# An antibody Fv against a DUF4286 domain-containing protein

The target is a DUF4286 domain-containing protein, or possibly one domain of it, from unclassified Ignavibacteriales.

Target sequence: MIYYKVNISLNKNIENKWLDWMNKIHVPEVLNTGYFLGHKILKNIQPENDQDKVEYTIMYECESINKYLEYSVKAAPELQKKHTELFKGTFTANREILEAI

Starting Fv, with heavy chain (HC) and light chain (LC) each numbered sequentially: VH: QVQLQQPGAELVKPGASVKLSCKASGYTSPFALDHWVKQRPGHGLEWIGEIVPVYDIINYNEKIQKKATLTADKSSSTAFMQLSSLTSEDSAVYYCARQDAKYDSTVWGAGTTVTVSS VL: DILLTQSPAILSVSPGERVSFSCRASQSVSRFLHWYQQRTNGSPRLLIKYATTLESGIPSRFSGSGSGTDFTLSINSVESEDIANYYCQQSFGRTSTFGSGTKLEIK

Backbone model:
Amino acid sequence: MIYYKVNISLNKNIENKWLDWMNKIHVPEVLNTGYFLGHKILKNIQPENDQDKVEYTIMYECESINKYLEYSVKAAPELQKKHTELFKGTFTANREILEAI
Amino acid sequence: QVQLQQPGAELVKPGASVKLSCKASGYTSPFALDHWVKQRPGHGLEWIGEIVPVYDIINYNEKIQKKATLTADKSSSTAFMQLSSLTSEDSAVYYCARQDAKYDSTVWGAGTTVTVSS
Amino acid sequence: DILLTQSPAILSVSPGERVSFSCRASQSVSRFLHWYQQRTNGSPRLLIKYATTLESGIPSRFSGSGSGTDFTLSINSVESEDIANYYCQQSFGRTSTFGSGTKLEIK
Repeated sequence: MIYYKVNISLNKNIENKWLDWMNKIHVPEVLNTGYFLGHKILKNIQPENDQDKVEYTIMYECESINKYLEYSVKAAPELQKKHTELFKGTFTANREILEAI
Repeated sequence: QVQLQQPGAELVKPGASVKLSCKASGYTSPFALDHWVKQRPGHGLEWIGEIVPVYDIINYNEKIQKKATLTADKSSSTAFMQLSSLTSEDSAVYYCARQDAKYDSTVWGAGTTVTVSS
Repeated sequence: DILLTQSPAILSVSPGERVSFSCRASQSVSRFLHWYQQRTNGSPRLLIKYATTLESGIPSRFSGSGSGTDFTLSINSVESEDIANYYCQQSFGRTSTFGSGTKLEIK
């Protein structure tokens, strides 16, 4: 099992708008590409956040590294561009690919 | 700006093979996706397959029963498509196209006209 | 495979008219639908990517709409240079497909 981990740091003032859009639009679009089996959205509680920031982790389950790599070339650029267009200047992101042992 | 160069024409005999080239010039990323498309005279566009050389991703149109083999030479920025066991149904124009998200570009070659004739 | 149905096969309009091209997918392709123009003896030319995004260098009279299964390409004021075949293409999943095309004619 491969886990696609997206770590997001947001300005606190956009948190509710971002969560609403993520749950209603973005995550369904990512899942509908067919590359992932499921997801979780996790709010990072420790370590402590900046006063003006909140941190989230989105975990997508992926059946193989090859399916992830295909997603990364064929779908990820457009979906990430849409996120950036809506929230630019209000977030930072980094990504990790993890394998279950 | 990236450009794709394809040979203009190939004349081949039935039963033979041909290897078509698609050479990129200009700026491109290693993550670019190359597509191959067939068009018979008077017909529409038929997708053959795609390749991303850095990840060894190769996908084919399942209806084309291993007619085509896609390869690439990363050092020369050249994609190749080999067509085997040629018949008159393989007479067509074959286009390559490169999609590059880094440069926000999609570019098409001029196509290679393959004529299968005895 | 995802089937793309384009209708009608031929559109015939007068210069300056608005024209719309239809593409219907047999299952959802989300926003992964693209529109191409092909003039006689020319290579395919990308017009609209991801259903609605105008490709750089394409005139603003072209626009795209839709998501999921129903997609539309529009030309808001047809010009004589727009005489061509128009194809939709989906890039959803592992394989791609093209629609059968719609020919645009000018009266």

All structures here are computed models, and the binding outcomes are predictions drawn from them, not measurements.

## CDR-H2 and CDR-L1

The first mutant changes HC Ile57 to Thr in CDR-H2, where the isoleucine rests against target Leu69 and Glu70. Its predicted binding is far weaker than that of the parent sequence, the best design so far. The model cannot place it reliably on the target. In this setting, Leu69 may depend on the isoleucine for hydrophobic cover.

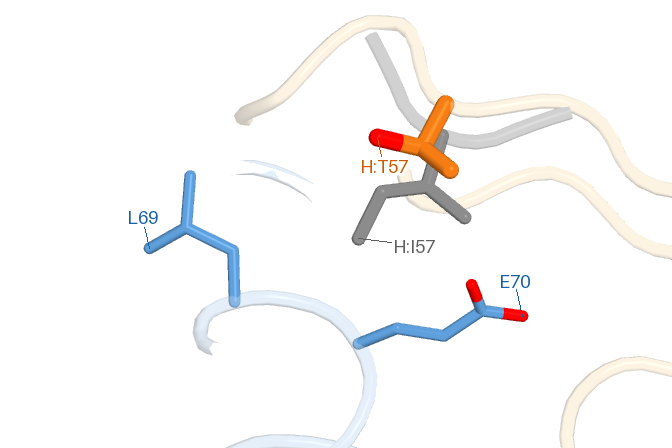
HC Ile57 to Thr overlaid on the parent pose, with the old side chain gray, the new one orange, and target Leu69 and Glu70 blue. The close-ups each come from a single predicted structure, whose polar contacts are dashed; only those that persist from model to model count as bonds in the text.

Nearby, HC Tyr55 lies across target Leu69 and Val73. With Tyr55 changed to Asn, the modeled complex appears far less stable than the parent's. Again no trustworthy pose emerges, and a polar amide is probably a poor partner for these aliphatic side chains.

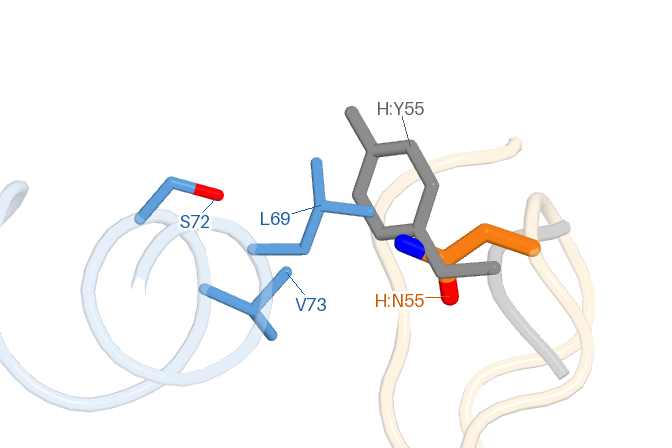
HC Tyr55 to Asn overlaid on the parent pose, with target Leu69, Ser72 and Val73.

LC Ser30, in CDR-L1, only grazes target Glu29. Changing Ser30 to Arg weakens predicted binding sharply. One might expect a salt bridge, but the binding geometry is uncertain, leaving no contacts to explain the loss.

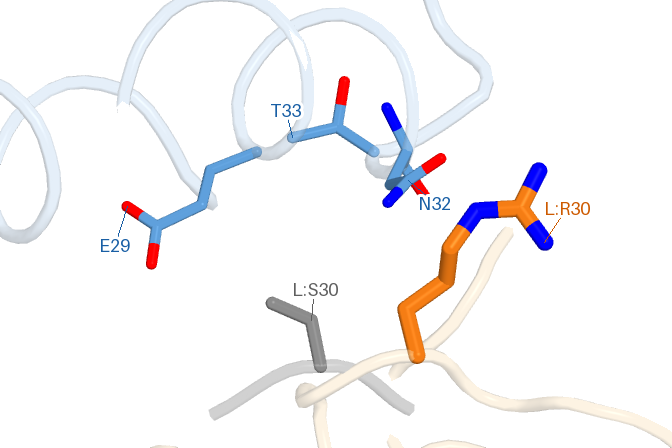
LC Ser30 to Arg, with target Glu29, Asn32 and Thr33.

Another mutant changes HC Tyr55 to Leu, replacing the ring over target Leu69 and Val73. Its computed binding is on par with the parent's, and the parent sequence stays. Leucine only brushes those residues and several HC contacts lapse, while LC Arg31 gains a salt bridge to target Glu85. The ring itself seems dispensable.

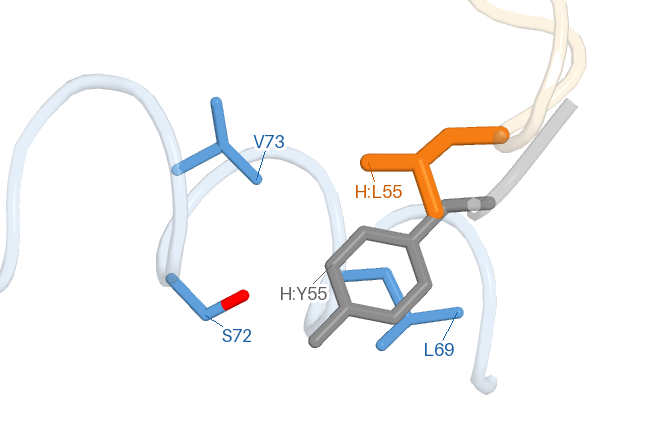
HC Tyr55 to Leu, with target Leu69, Ser72 and Val73.

Changing HC Tyr55 to Ala leaves only a methyl group in place of that same ring. The modeled complex appears more stable, and this mutant becomes the parent sequence. Ala55 sits against target Leu69 and Glu70. HC Phe31 and Val54 take over target Val73 from HC Val52, and HC Ile57 trades target Leu69 for Asn66. A small nonpolar residue probably lets the loop settle differently against the helix.

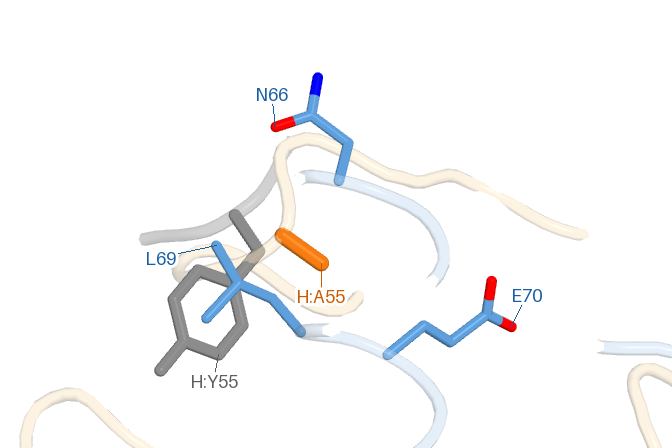
HC Tyr55 to Ala, with the old binder overlaid on the new pose beside target Asn66, Leu69 and Glu70.

## The LC aromatics and the CDR-H2 turn

LC Phe92, in CDR-L3, leans on target Asn32 and Thr33. Changing Phe92 to Asn leaves predicted binding essentially unchanged, and the change is not kept. Asn92 hydrogen-bonds to the backbone of target Asn32, a residue that LC Ser28 and Ser30 now also engage. Polar contacts apparently make up for the ring.

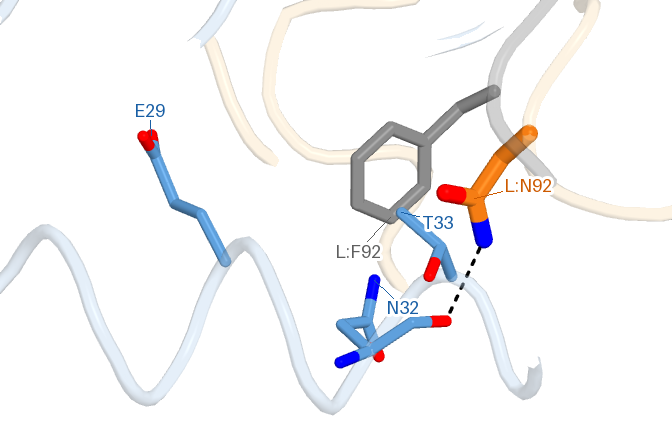
LC Phe92 to Asn, with target Glu29, Asn32 and Thr33.

The next mutant combines HC Asp56 to Ser with LC Phe32 to Tyr. The aspartate skims target Asn66, while the phenylalanine nestles among target Ala75, Glu78 and Leu79. Predicted binding is far weaker than the parent's. Ser56 makes no lasting contact, and Tyr32 lies against target Ala75 and hydrogen-bonds to its backbone but loses Glu78 and Leu79. The hydroxyl may pull the ring from its seat, though the two changes cannot be separated.

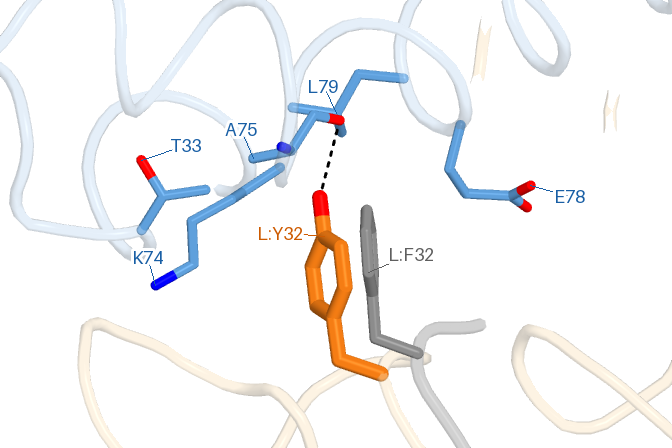
LC Phe32 to Tyr, with target Thr33, Lys74, Ala75, Glu78 and Leu79.

HC Ala55 to Lys and HC Asp56 to Val together alter the contacts with target Leu69 and Glu70 and the light touch on Asn66. Carrying both, the modeled complex appears far less stable, with no dependable pose. A long, charged residue at 55 would run against that position's apparent preference, but losing the aspartate could matter too.

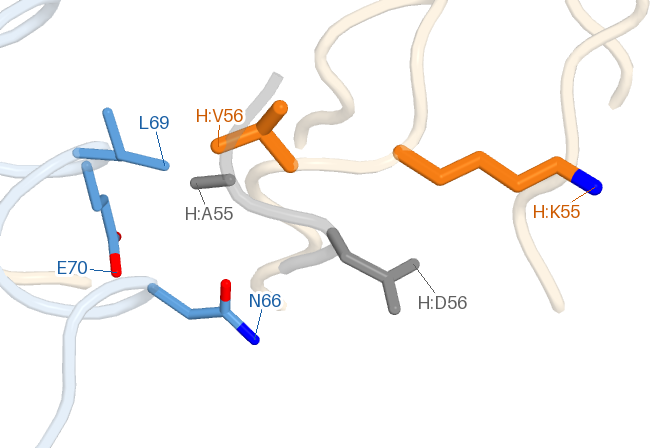
HC Ala55 to Lys and Asp56 to Val overlaid on the parent pose, with target Asn66, Leu69 and Glu70.

## CDR-L3 and its LC neighbors

LC Gly93 makes backbone hydrogen bonds with target Tyr35 and Lys74. LC Arg94 forms a salt bridge with target Glu70, shares a backbone hydrogen bond with Lys74, and lies along Tyr35 and the like-charged Lys67. Changing Gly93 to Val and Arg94 to Gly greatly weakens predicted binding. Val93 meets target Thr33, Gly34 and Tyr35, but Gly94 makes only faint contact. The lost salt bridge and backbone bonds are the likely cost.

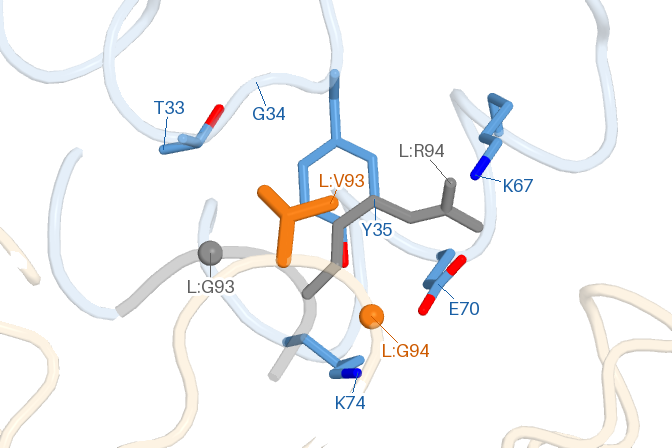
LC Gly93 to Val and Arg94 to Gly, with target Thr33, Gly34, Tyr35, Lys67, Glu70 and Lys74.

LC Arg94 to Lys keeps the charge facing target Glu70, and comes with LC Thr53 to Ile, at a CDR-L2 position that grazes target Lys81. Computed binding is far weaker than the parent's. Ile53 just reaches target Glu78, while Lys94 brushes Lys74 and forms no salt bridge. Charge alone may not replace arginine's reach and flat guanidinium group, although Ile53 could share the blame.

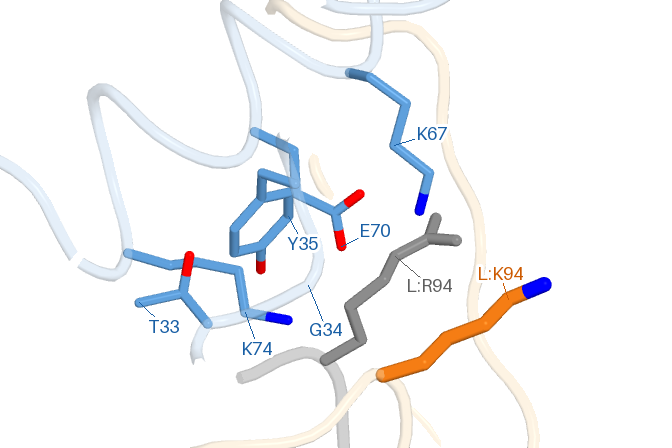
LC Arg94 to Lys, with target Thr33, Gly34, Tyr35, Lys67, Glu70 and Lys74.

LC Arg94 to Gln, at the same salt bridge, is paired with LC Ser30 to Asp; in this parent the serine hydrogen-bonds to target Glu29 and Lys82. The modeled complex appears far less stable. Gln94 only skims the arginine's partners, and Asp30 presses a negative charge against target Glu29. Either could be responsible. Every Arg94 replacement has fared badly, but none was tested alone.

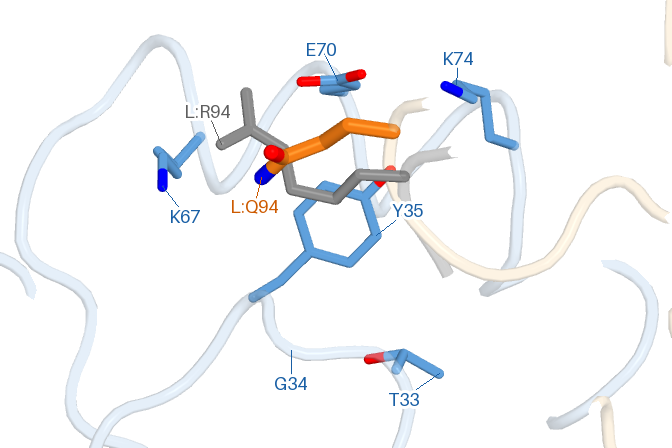
LC Arg94 to Gln, with target Thr33, Gly34, Tyr35, Lys67, Glu70 and Lys74.

## Around target Glu70 and Glu78

HC Asn59 hydrogen-bonds to target Glu70. Changing Asn59 to Arg weakens predicted binding. Arg59 does form a salt bridge with that glutamate, but HC Glu50, HC Ile57 and LC Arg94 lose packing against target Lys74, Asn66 and Lys67, respectively. Another arginine probably crowds a site that LC Arg94 already serves.

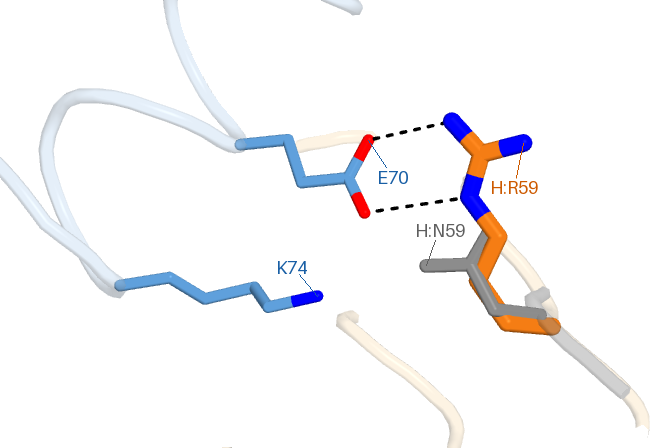
HC Asn59 to Arg, with target Glu70 and Lys74.

The next mutant changes LC Tyr50 to Asn in CDR-L2, where the ring rests on target Glu78. Its predicted binding matches the parent's, so tyrosine stays. Asn50 keeps the contact and adds a hydrogen bond to the glutamate, which plausibly offsets its smaller surface.

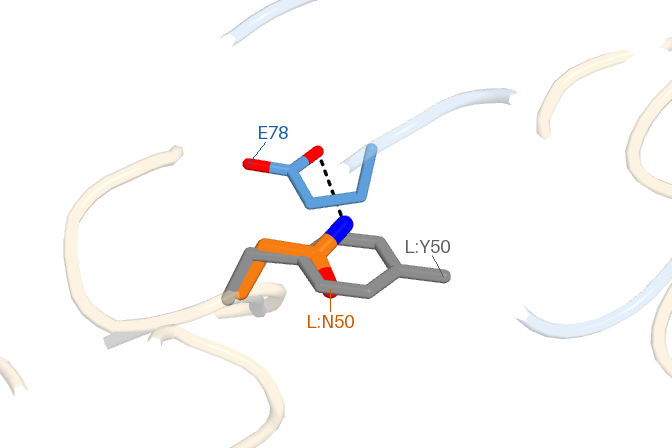
LC Tyr50 to Asn, with target Glu78.

LC Arg31 forms salt bridges with target Glu78 and Glu85 while lying against the like-charged Lys82. With Arg31 changed to Ile, the modeled complex appears far less stable. Isoleucine touches target Glu78 but cannot pair with either carboxylate. Those salt bridges seem to outweigh any repulsion from the lysine.

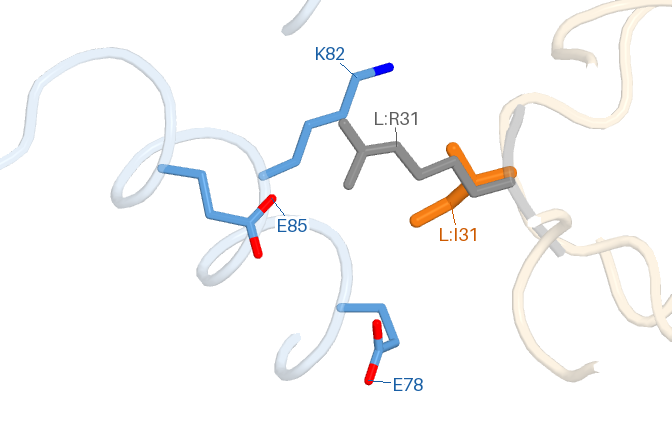
LC Arg31 to Ile, with target Glu78, Lys82 and Glu85.

## CDR-H1 and CDR-H2

In CDR-H1, HC Phe31 contacts target Val73 and HC Leu33 contacts target Lys74. Changing Phe31 to Glu and Leu33 to Val improves predicted binding, and both enter the parent sequence. Glu31 still lies against target Val73, while Val33 only grazes Val73 and Lys74. HC Val52 gains contact with target Glu70 and LC Arg31 packs against Glu78, though LC Gly93 loses its bond to Lys74. Less bulk may ease the fit, but the contacts offer no clear explanation, and neither change can be credited alone.

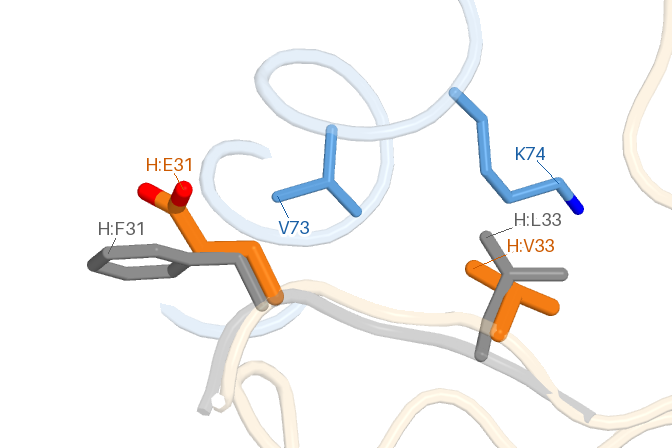
HC Phe31 to Glu and Leu33 to Val, with target Val73 and Lys74.

HC Ile57 to Thr is now tried in this parent, where the isoleucine touches target Asn66 and Glu70. Predicted binding is stronger, and the change is kept. Thr57 holds both contacts and adds a hydrogen bond to target Glu70, while LC Gly93 regains its backbone bond to Lys74. The same change was very costly when position 57 covered target Leu69. With the intervening changes it faces polar partners, which probably suit a hydroxyl.

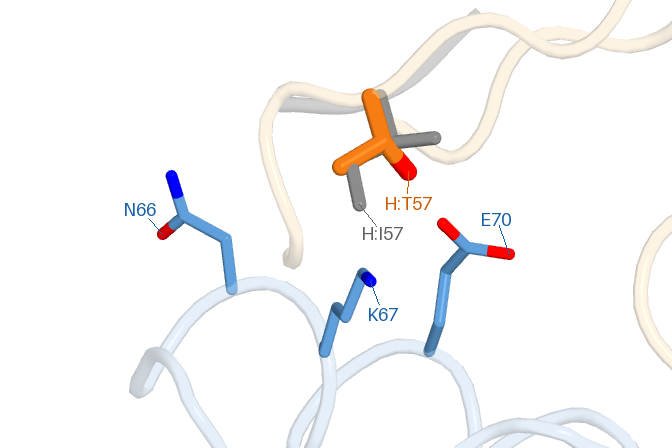
HC Ile57 to Thr, with target Asn66, Lys67 and Glu70.

## The interface as a whole

The best design carries HC Phe31 to Glu, Leu33 to Val, Tyr55 to Ala and Ile57 to Thr, with the LC unchanged. Its predicted binding is far stronger than the starting Fv's, and its interface is modeled with confidence.

Final sequence: VH: QVQLQQPGAELVKPGASVKLSCKASGYTSPEAVDHWVKQRPGHGLEWIGEIVPVADTINYNEKIQKKATLTADKSSSTAFMQLSSLTSEDSAVYYCARQDAKYDSTVWGAGTTVTVSS VL: DILLTQSPAILSVSPGERVSFSCRASQSVSRFLHWYQQRTNGSPRLLIKYATTLESGIPSRFSGSGSGTDFTLSINSVESEDIANYYCQQSFGRTSTFGSGTKLEIK

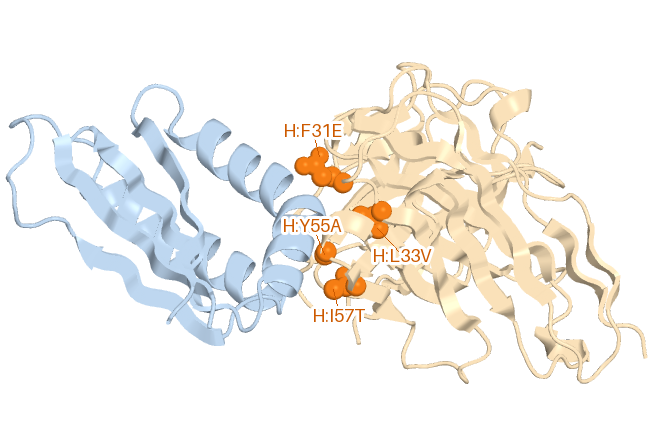
The final complex, with the target pale blue, the binder pale orange and the changed side chains as orange spheres.

The predictions favor a binder organized around target Glu70 and Lys74. The glutamate takes a salt bridge from LC Arg94 and hydrogen bonds from the compact HC Thr57 and Asn59. The lysine pairs with HC Glu50 and makes backbone hydrogen bonds with LC Gly93 and Arg94. Target Leu69 and Val73 suit modest nonpolar residues, here HC Ala55 and Val54, and threonine at HC 57 is favored only in the background where it no longer covers Leu69.

Farther along the target, the models favor arginine at LC 31 for Glu78 and Glu85 and, less certainly, phenylalanine at LC 32 against Ala75 and Leu79. LC 50 and 92 accept either their aromatic ring or asparagine. The predictions argue against polar or charged residues at HC 55, charged ones at LC 30, an extra arginine at HC 59, and giving up either LC Arg31 or Arg94.